# Mutating a minibinder against the ribonuclease P protein

The target is the protein component of ribonuclease P from Alphaproteobacteria.

Target sequence: MKIIISLKKQHEFLRVKQQGKKLVTKSFIIQACPPLTEDVAVPRFGFIVTKKNGNAVCRNRIKRRFRALIQGYIKKDPHLPPLDYVIISRAGCIEEPFQDLAKMLEWAFKEYKTLFEKKLLKDDKDR

Starting binder sequence: NPVRELEEVLNEQKRLFEIVKNEGEPAEKEVKKRLKKSYKRAQEIGSHPELKPTYDEMASLLEDLLDEAKNEDFKFLVFDAITKAEIMGID

Backbone model:
């Protein structure tokens, strides 16, 4: 199954933005933290594409590119930590070659795997 | 009236943009404080379909402010504010 589970509610985005571990790349920022509920055992993704990246068509294209990259990564490595991820496009993201975005995302996901395995991610329950 | 209240937030951010445009980097520390306060006010007003056009205008204004910003800490704060305005437009 190749369904990407999405973050939908504003408070979910705000929580990840406020508490999530931030990783910065040239073309996007990604933040992630453990979900609020233990019932969710799958990674979930929210996308923020700023208006400077273009009109609605351009912004939807950026979201589709990220979804395709995530699906491709999960196919190769199905052990992506079950975190809530928010990906925030930066200026120039639409012009970034797909292969370069893939490398940046792969780097970020490997970082989150390391952090997750070492239990270095902030968790509301540990507070 | 939450539309009017949010437009007051937008107007404050327009004033902050003009201050940075006219005075440059020395003003950014004070503008940073006021920008944080303005967004906190926006969060208190909340989100509603009627507010989306105003949040969209806020995001656009803050992108222009980001282009003028010089200080790195201020740039990250402005980008953060842009992101938050985009979140408030989510259904």

All structures here, and all verdicts on whether binding rises, falls or holds, are computed rather than measured.

## Round 1

The binder's Glu86, in helix 4, rests against target Thr50 and forms a salt bridge with Lys51. Does mutating glutamate 86 to asparagine cost any binding?

No, predicted binding holds. Asn86 lies against target Ile48 instead, so this salt bridge seems dispensable. The starting design remains the parent sequence, which only an improvement replaces.

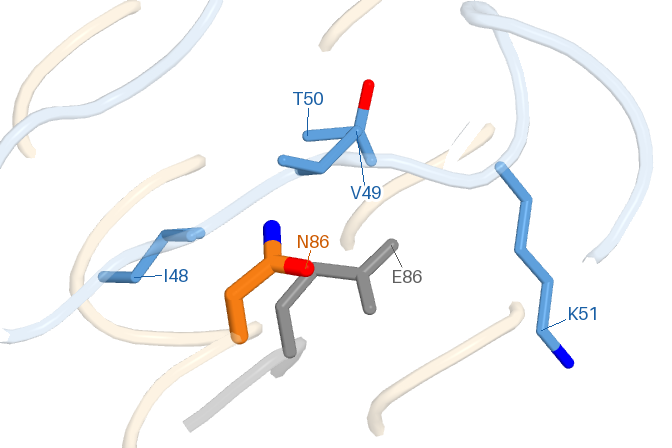
Glutamate 86 to asparagine, with the old side chain gray, the new one orange, and target Ile48, Thr50 and Lys51 blue. In every panel, a dashed line is a polar contact in that particular model; a bond that most other predictions lack is treated as absent in the text.

## Round 2

Binder Ser47 hydrogen-bonds to target Gln10, binder Glu63 contacts target Thr50 and Lys52, and binder Phe79 covers target Ile29, Ile88 and Arg90. Is binding lower or higher after mutating serine 47 to glycine, glutamate 63 to aspartate and phenylalanine 79 to glutamate?

Neither; the prediction is essentially the same. Gly47 only grazes Gln10, Asp63 stays on Lys52 with a backbone hydrogen bond, and Glu79 forms a salt bridge with Arg90. Gains may offset losses.

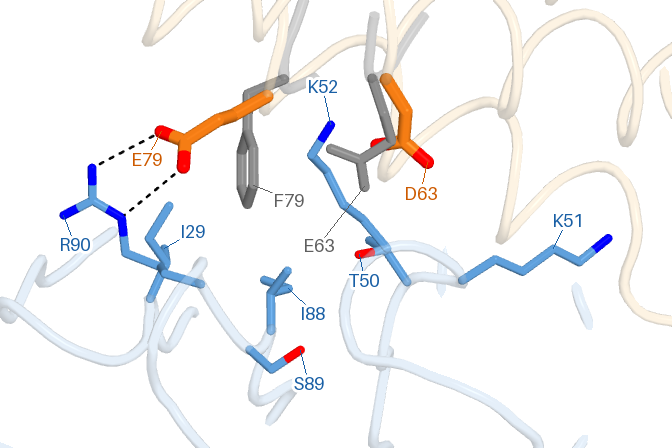
Phenylalanine 79 to glutamate and glutamate 63 to aspartate, with target Ile29, Lys52, Ile88 and Arg90.

## Round 3

Binder Val78, in helix 4, has no lasting contact with the target. Does valine 78 to isoleucine do anything to binding at all?

Not really; it is predicted to be neutral. Ile78 does not engage the target either, which probably explains why.

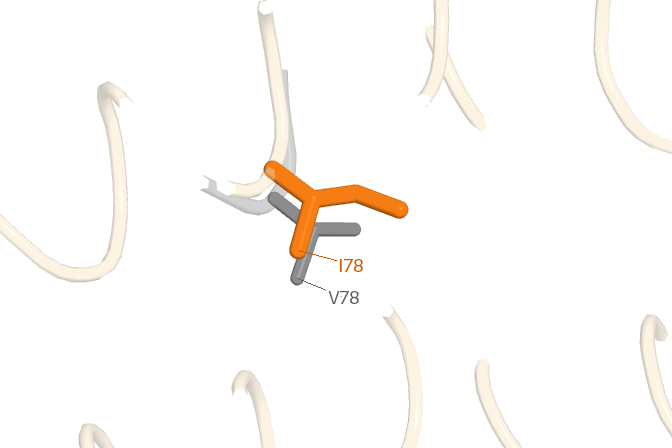
Valine 78 to isoleucine, with no target residue close enough to draw.

## Round 4

Binder Lys84, also in helix 4, lacks a steady partner on the target. Should lysine 84 to tyrosine be a priority when choosing binders to make?

Yes, predicted binding rises greatly, and this becomes the parent sequence. Tyr84 settles against target Leu14, whose nonpolar side chain likely suits a ring better than a flexible, charged lysine. Elsewhere, binder Tyr39 gains a hydrogen bond to target Lys17, binder Asp64 a salt bridge with target Lys52, and binder Met88 packing against target Gln10.

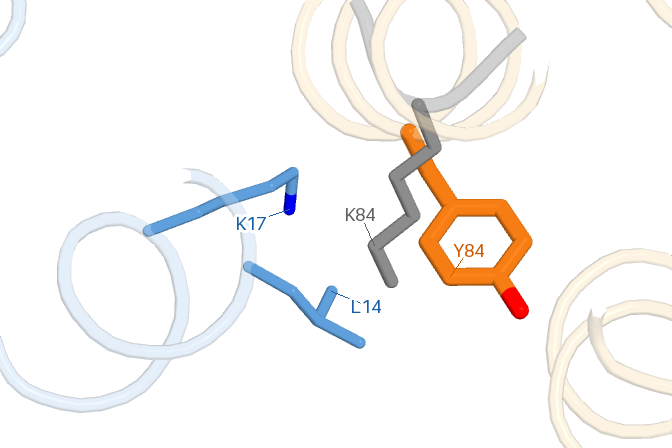
Lysine 84 to tyrosine, with target Leu14 and Lys17.

## Round 5

Binder Asp80, in helix 4, holds target Lys17 through a salt bridge and a backbone hydrogen bond. Would aspartate 80 to tyrosine make a stronger or a weaker candidate?

Much weaker, by prediction. No reliable bound structure emerges, so the new contacts are unknown. Plausibly, the bulky, neutral ring fits poorly and deprives Lys17 of its opposite charge.

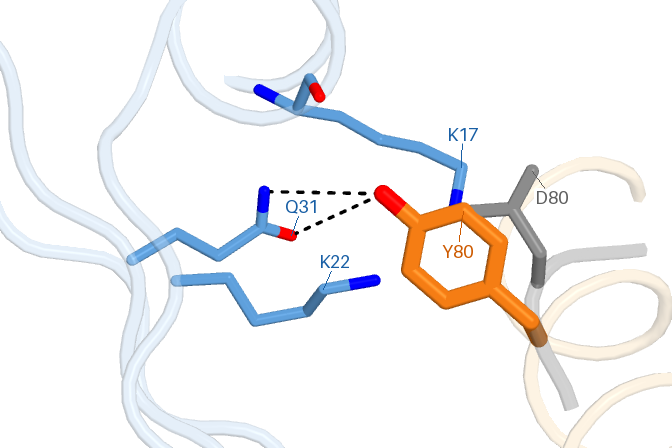
Aspartate 80 to tyrosine, with target Lys17, Lys22 and Gln31.

## Round 6

Ile90, in the binder's tail, touches target Gln10 and Phe13 and makes a backbone hydrogen bond to Gln10. Is there a price for mutating isoleucine 90 to leucine?

Yes, predicted binding falls. Leu90 keeps the same partners, and binder Tyr84 even gains contact with target Lys17, so the contacts do not explain the loss.

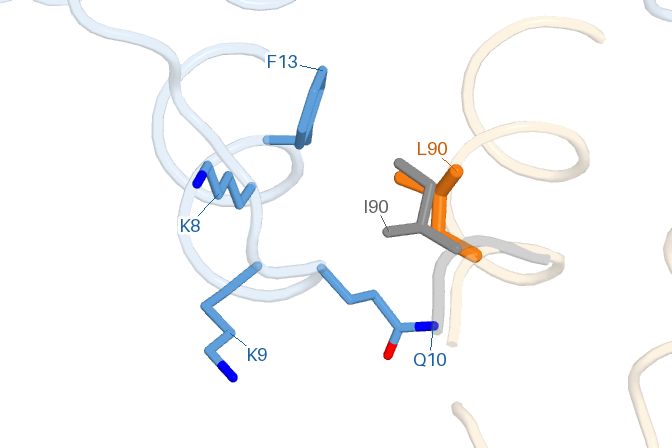
Isoleucine 90 to leucine, with target Lys9, Gln10 and Phe13.

## Round 7

Binder Asp64 pairs with target Lys52, binder Phe79 covers target Ile29, Ile88 and Arg90, and binder Tyr84 meets target Leu14. Does binding go down or up with aspartate 64 to glutamate, phenylalanine 79 to arginine and tyrosine 84 to leucine?

Far down, as computed, and the binder cannot be placed with confidence. Losing the tyrosine ring or putting a positive charge near Arg90 could contribute, but the effects cannot be separated.

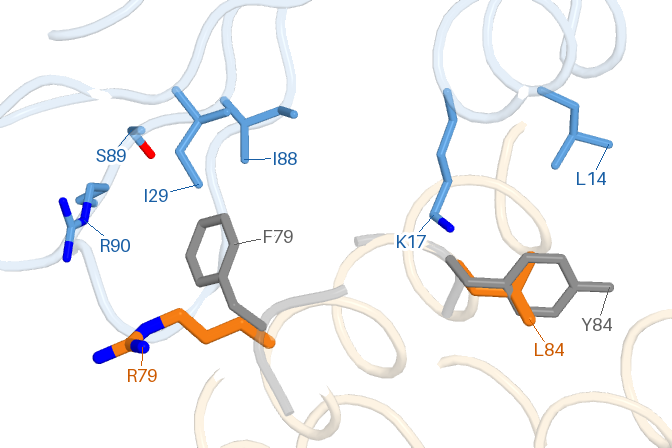
Phenylalanine 79 to arginine and tyrosine 84 to leucine, with target Leu14, Ile29, Ile88 and Arg90.

## Round 8

Binder Asp80 pairs with target Lys17, binder Ile90 lies on target Gln10 and Phe13, and binder Asp91 brushes target Lys8 and Gln10. Do aspartate 80 to threonine, isoleucine 90 to threonine and aspartate 91 to glutamate affect binding?

Yes, they sharply weaken predicted binding, leaving no trustworthy model of the complex. Removing a salt bridge and a nonpolar side chain together may be too much.

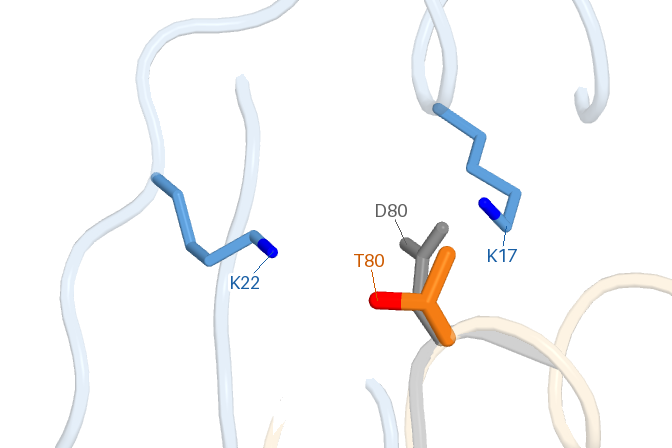
Aspartate 80 to threonine, overlaid on the earlier design's pose, with target Lys17 and Lys22.

## Round 9

Binder Thr83, in helix 4, sits against target Lys17 and Ile88. Does threonine 83 to valine deserve priority?

Yes, predicted binding rises, and Val83 joins the parent sequence. It keeps both partners while swapping a hydroxyl for a methyl, which probably suits the isoleucine and the lysine's hydrocarbon stem. The gain comes despite binder Phe76 losing contact with target Val24, and binder Glu86 with target Ile48.

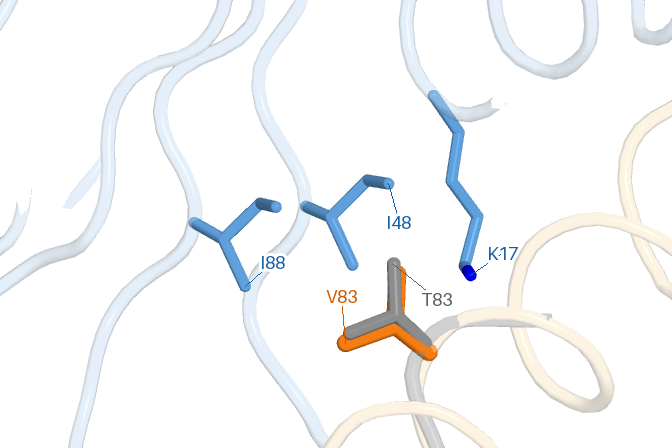
Threonine 83 to valine, with target Lys17, Ile48 and Ile88.

## Round 10

Binder Leu61, in helix 3, makes no consistent target contact. Is the leucine 61 to methionine variant a stronger or a weaker candidate?

Neither; its computed binding seems equivalent. Met61 also stays off the interface, where one nonpolar side chain can apparently replace the other.

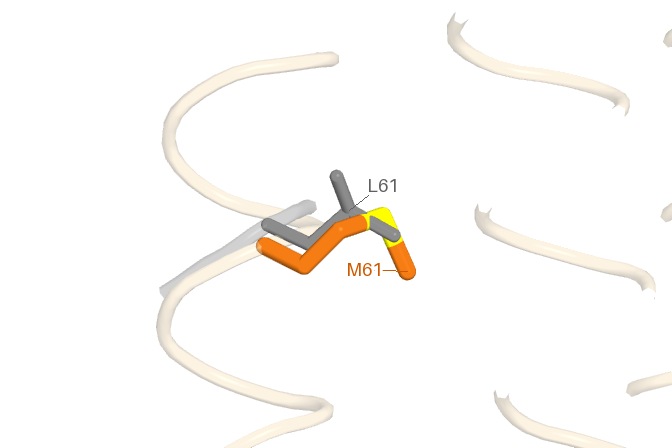
Leucine 61 to methionine, with no target residue near enough to show.

## Round 11

Binder Glu63, in helix 3, hydrogen-bonds to target Thr50 and leans on Lys52. Does glutamate 63 to isoleucine cost anything?

Yes, binding is predicted to drop. Ile63 touches target Lys51 and Lys52, but its side chain cannot hydrogen-bond. This polar, positive loop likely prefers an acid, consistent with aspartate being tolerated in round 2.

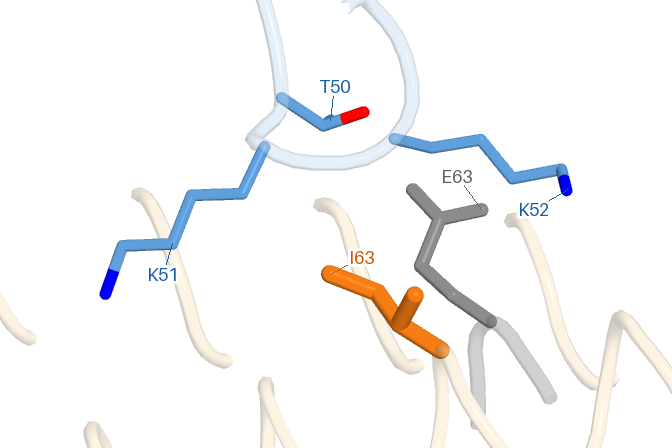
Glutamate 63 to isoleucine, with target Thr50, Lys51 and Lys52.

## Round 12

Binder Asp67, a turn further along helix 3, forms a salt bridge with target Lys52. Is binding lower or higher after aspartate 67 to proline?

Lower, in the prediction. Pro67 has no stable target contact, though binder Glu63 gains packing against target Thr50. The lost charge pair, proline's tendency to disrupt helices, or both may be responsible.

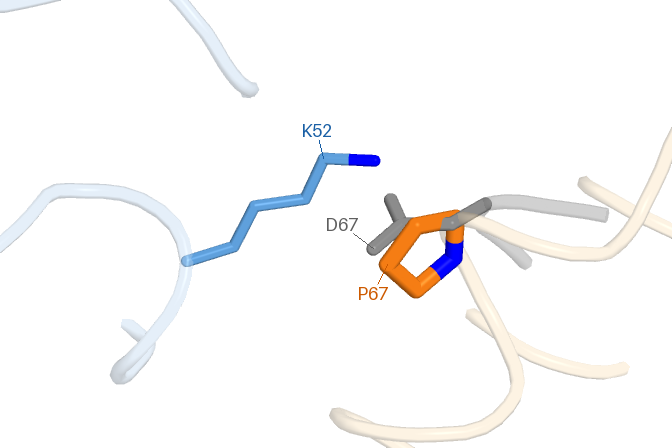
Aspartate 67 to proline, with target Lys52.

## Round 13

Binder Asp56 and Glu86 both form salt bridges with target Lys51, and Glu86 also hydrogen-bonds to its backbone. Binder Ile82 and Glu86 touch target Thr50. Do aspartate 56 to alanine, isoleucine 82 to valine and glutamate 86 to leucine make any difference?

Yes, modelled binding is far weaker, with no dependable bound arrangement. Since round 1 gives up the Glu86 charge without harm, stripping both acids from Lys51 may be the trouble, although no mutation is isolated here.

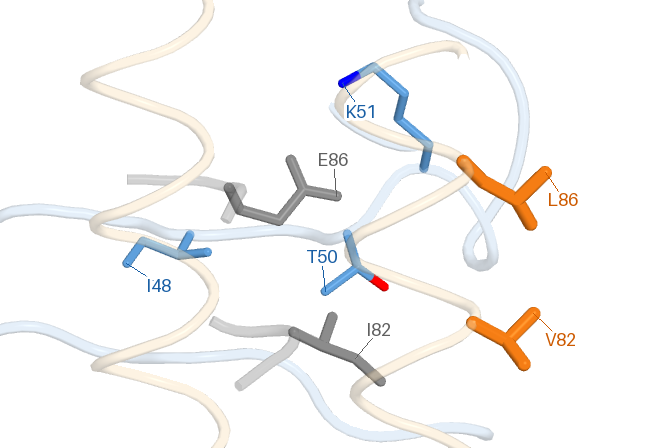
Glutamate 86 to leucine and isoleucine 82 to valine, overlaid on the earlier design's pose, with target Ile48, Thr50 and Lys51.

## Round 14

Binder Asp67 pairs with target Lys52, binder Phe79 rests on target Ile29 and Ile88, and binder Ile90 meets target Gln10 and Phe13. Should a variant combining aspartate 67 to proline, phenylalanine 79 to leucine and isoleucine 90 to leucine be prioritized?

No, predicted binding falls steeply. Pro67 loses the salt bridge, Leu79 keeps only Ile29, and Leu90 only Phe13. Binder Phe76 regains target Val24, but binder Glu86 slips off target Thr50. The mutations at 67 and 90 each hurt alone, so their costs probably accumulate.

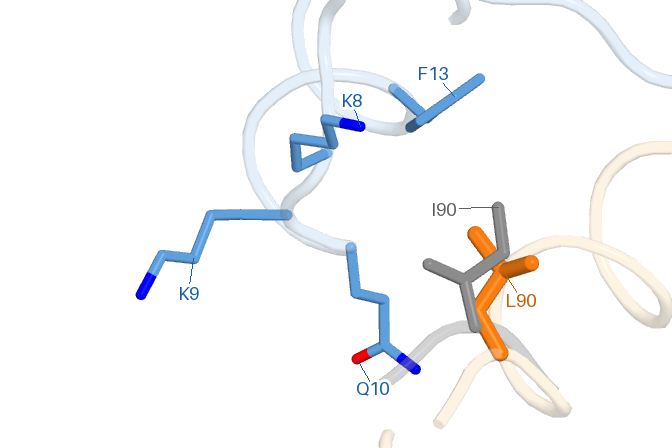
Isoleucine 90 to leucine, with target Lys8, Lys9, Gln10 and Phe13.

## Round 15

Binder Leu61 is off the interface, binder Phe79 contacts target Ile29 and Ile88, and binder Gly89, ending helix 4, skims target Gln10. Would leucine 61 to methionine, phenylalanine 79 to methionine and glycine 89 to leucine give a stronger or a weaker candidate?

Stronger, the prediction suggests, and all three enter the parent sequence. Met61 stays off the interface, Met79 only brushes target Ile29, Thr50, Ile88 and Ser89, and Leu89 hardly reaches Gln10. Binder Phe76 regains target Val24, but the contacts otherwise explain little. Replacing glycine might steady the helix, though no single mutation can be credited.

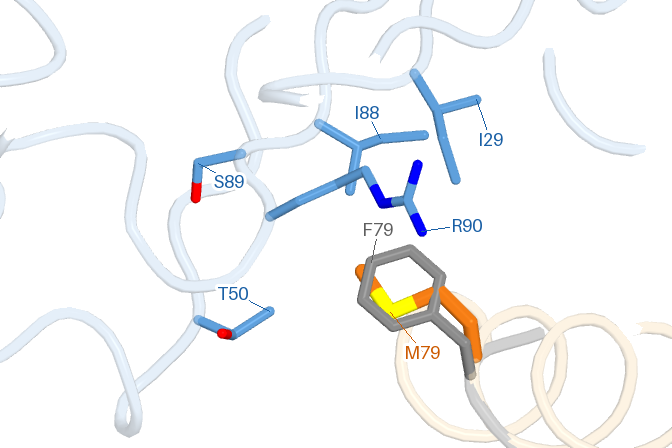
Phenylalanine 79 to methionine, with target Ile29, Thr50, Ile88 and Ser89.

## Round 16

Binder Asp80 still forms its salt bridge with target Lys17. Does aspartate 80 to threonine, on its own, sacrifice any binding?

Yes, computed binding declines. Thr80 scarcely reaches Lys17, and binder Tyr39 loses its hydrogen bond to that lysine. Target Gln10 loses a backbone hydrogen bond with binder Ile87 and packing from binder Met88. New contacts, from binder Ala59 to target Lys51 and from binder Tyr84 to target Lys17 and Gln18, do not compensate. With tyrosine also unfavorable, the negative charge probably matters.

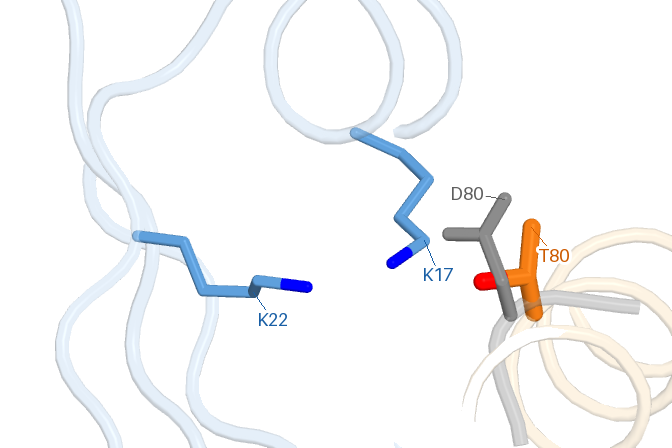
Aspartate 80 to threonine, with target Lys17 and Lys22.

## Round 17

Binder Val83 nestles against target Lys17 and Ile88. Is binding lower or higher after reverting valine 83 to threonine?

Lower, as modelled. Thr83 has the same partners, and binder Ile87 adds packing against target Gln10. This mirrors round 9 and supports the idea that the site prefers a methyl to a hydroxyl.

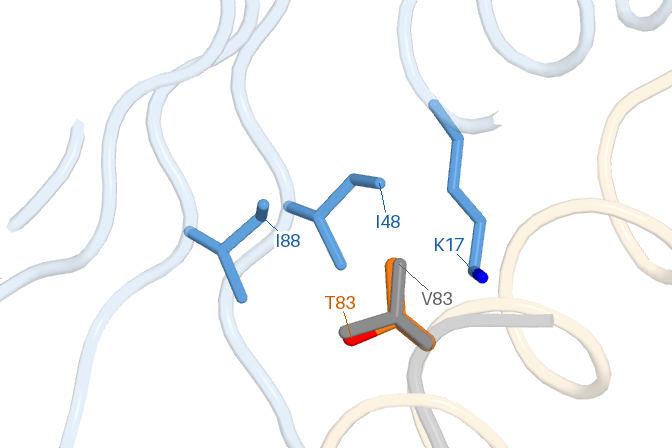
Valine 83 to threonine, with target Lys17, Ile48 and Ile88.

## Round 18

Binder Ser47, in a loop, hydrogen-bonds to target Gln10, binder Glu63 engages target Thr50 and Lys52, and binder Glu86 lies on target Ile48 and Thr50. Do serine 47 to lysine, glutamate 63 to isoleucine and glutamate 86 to proline change binding at all?

Yes, predicted binding weakens severely, and the binder's placement becomes uncertain. Ile63 is already unfavorable alone; proline may also distort helix 4, and lysine adds positive charge near a lysine-rich surface.

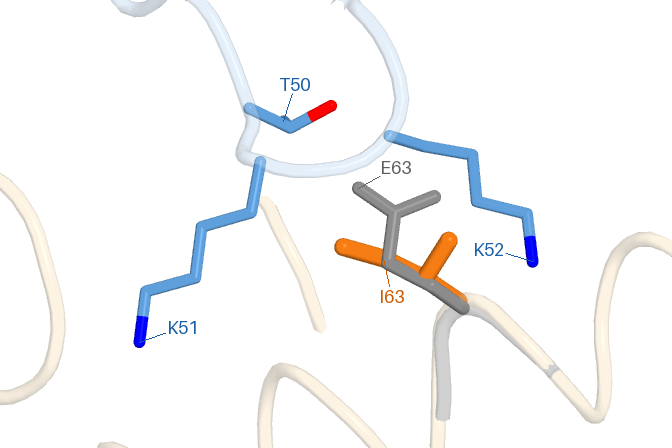
Glutamate 63 to isoleucine, overlaid on the earlier design's pose, with target Thr50, Lys51 and Lys52.

## Round 19

Binder Leu6, in helix 1, has no regular contact with the target. Is leucine 6 to alanine worth prioritizing?

Not particularly; predicted binding is about the same, probably because Ala6 is also outside the interface. The parent sequence keeps its leucine.

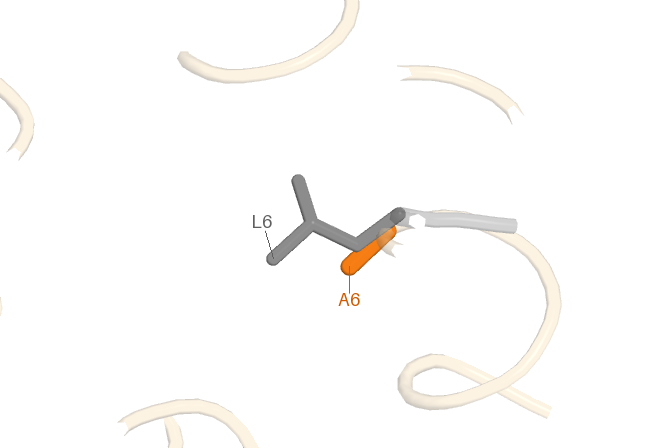
Leucine 6 to alanine, with no target residue close enough to appear.

## What does this target want from a binder?

The best design carries lysine 84 to tyrosine, threonine 83 to valine, leucine 61 to methionine, phenylalanine 79 to methionine and glycine 89 to leucine. It is predicted to bind far better than the start.

Final sequence: NPVRELEEVLNEQKRLFEIVKNEGEPAEKEVKKRLKKSYKRAQEIGSHPELKPTYDEMASMLEDLLDEAKNEDFKFLVMDAIVYAEIMLID

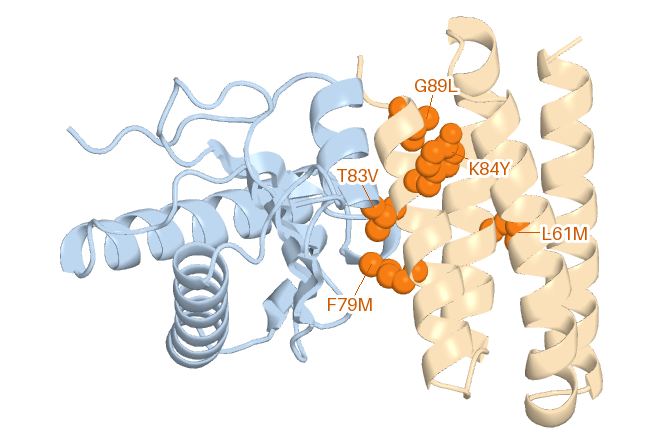
The final complex, with the target pale blue, the binder pale orange and the side chains that differ from the start as orange spheres.

The predictions favor a largely nonpolar face on binder helix 4: tyrosine at 84 against target Leu14, and valine rather than threonine at 83 against target Lys17 and Ile88. Binder Phe76, Ile87 and Met88 extend that face, together covering target Val24, Phe13, Leu14 and Ile48, though none is mutated here. In the binder's tail, isoleucine is preferred to leucine at 90, and binder residues 87, 88 and 90 make backbone hydrogen bonds to target Gln10. Binder position 79 need not be aromatic, at least alongside other mutations.

Around this face, the predictions favor acids opposite the target's lysines: binder Asp80 for target Lys17, and binder Asp56, Glu63 and Asp67 for the target loop from Thr50 to Lys52. The charge at binder position 86 appears dispensable while Asp56 remains. The predictions argue against uncharged replacements at 63 or 80, proline within the contacting helices and, more tentatively, removing both acids near target Lys51. Single mutations away from the interface bring no predicted gain.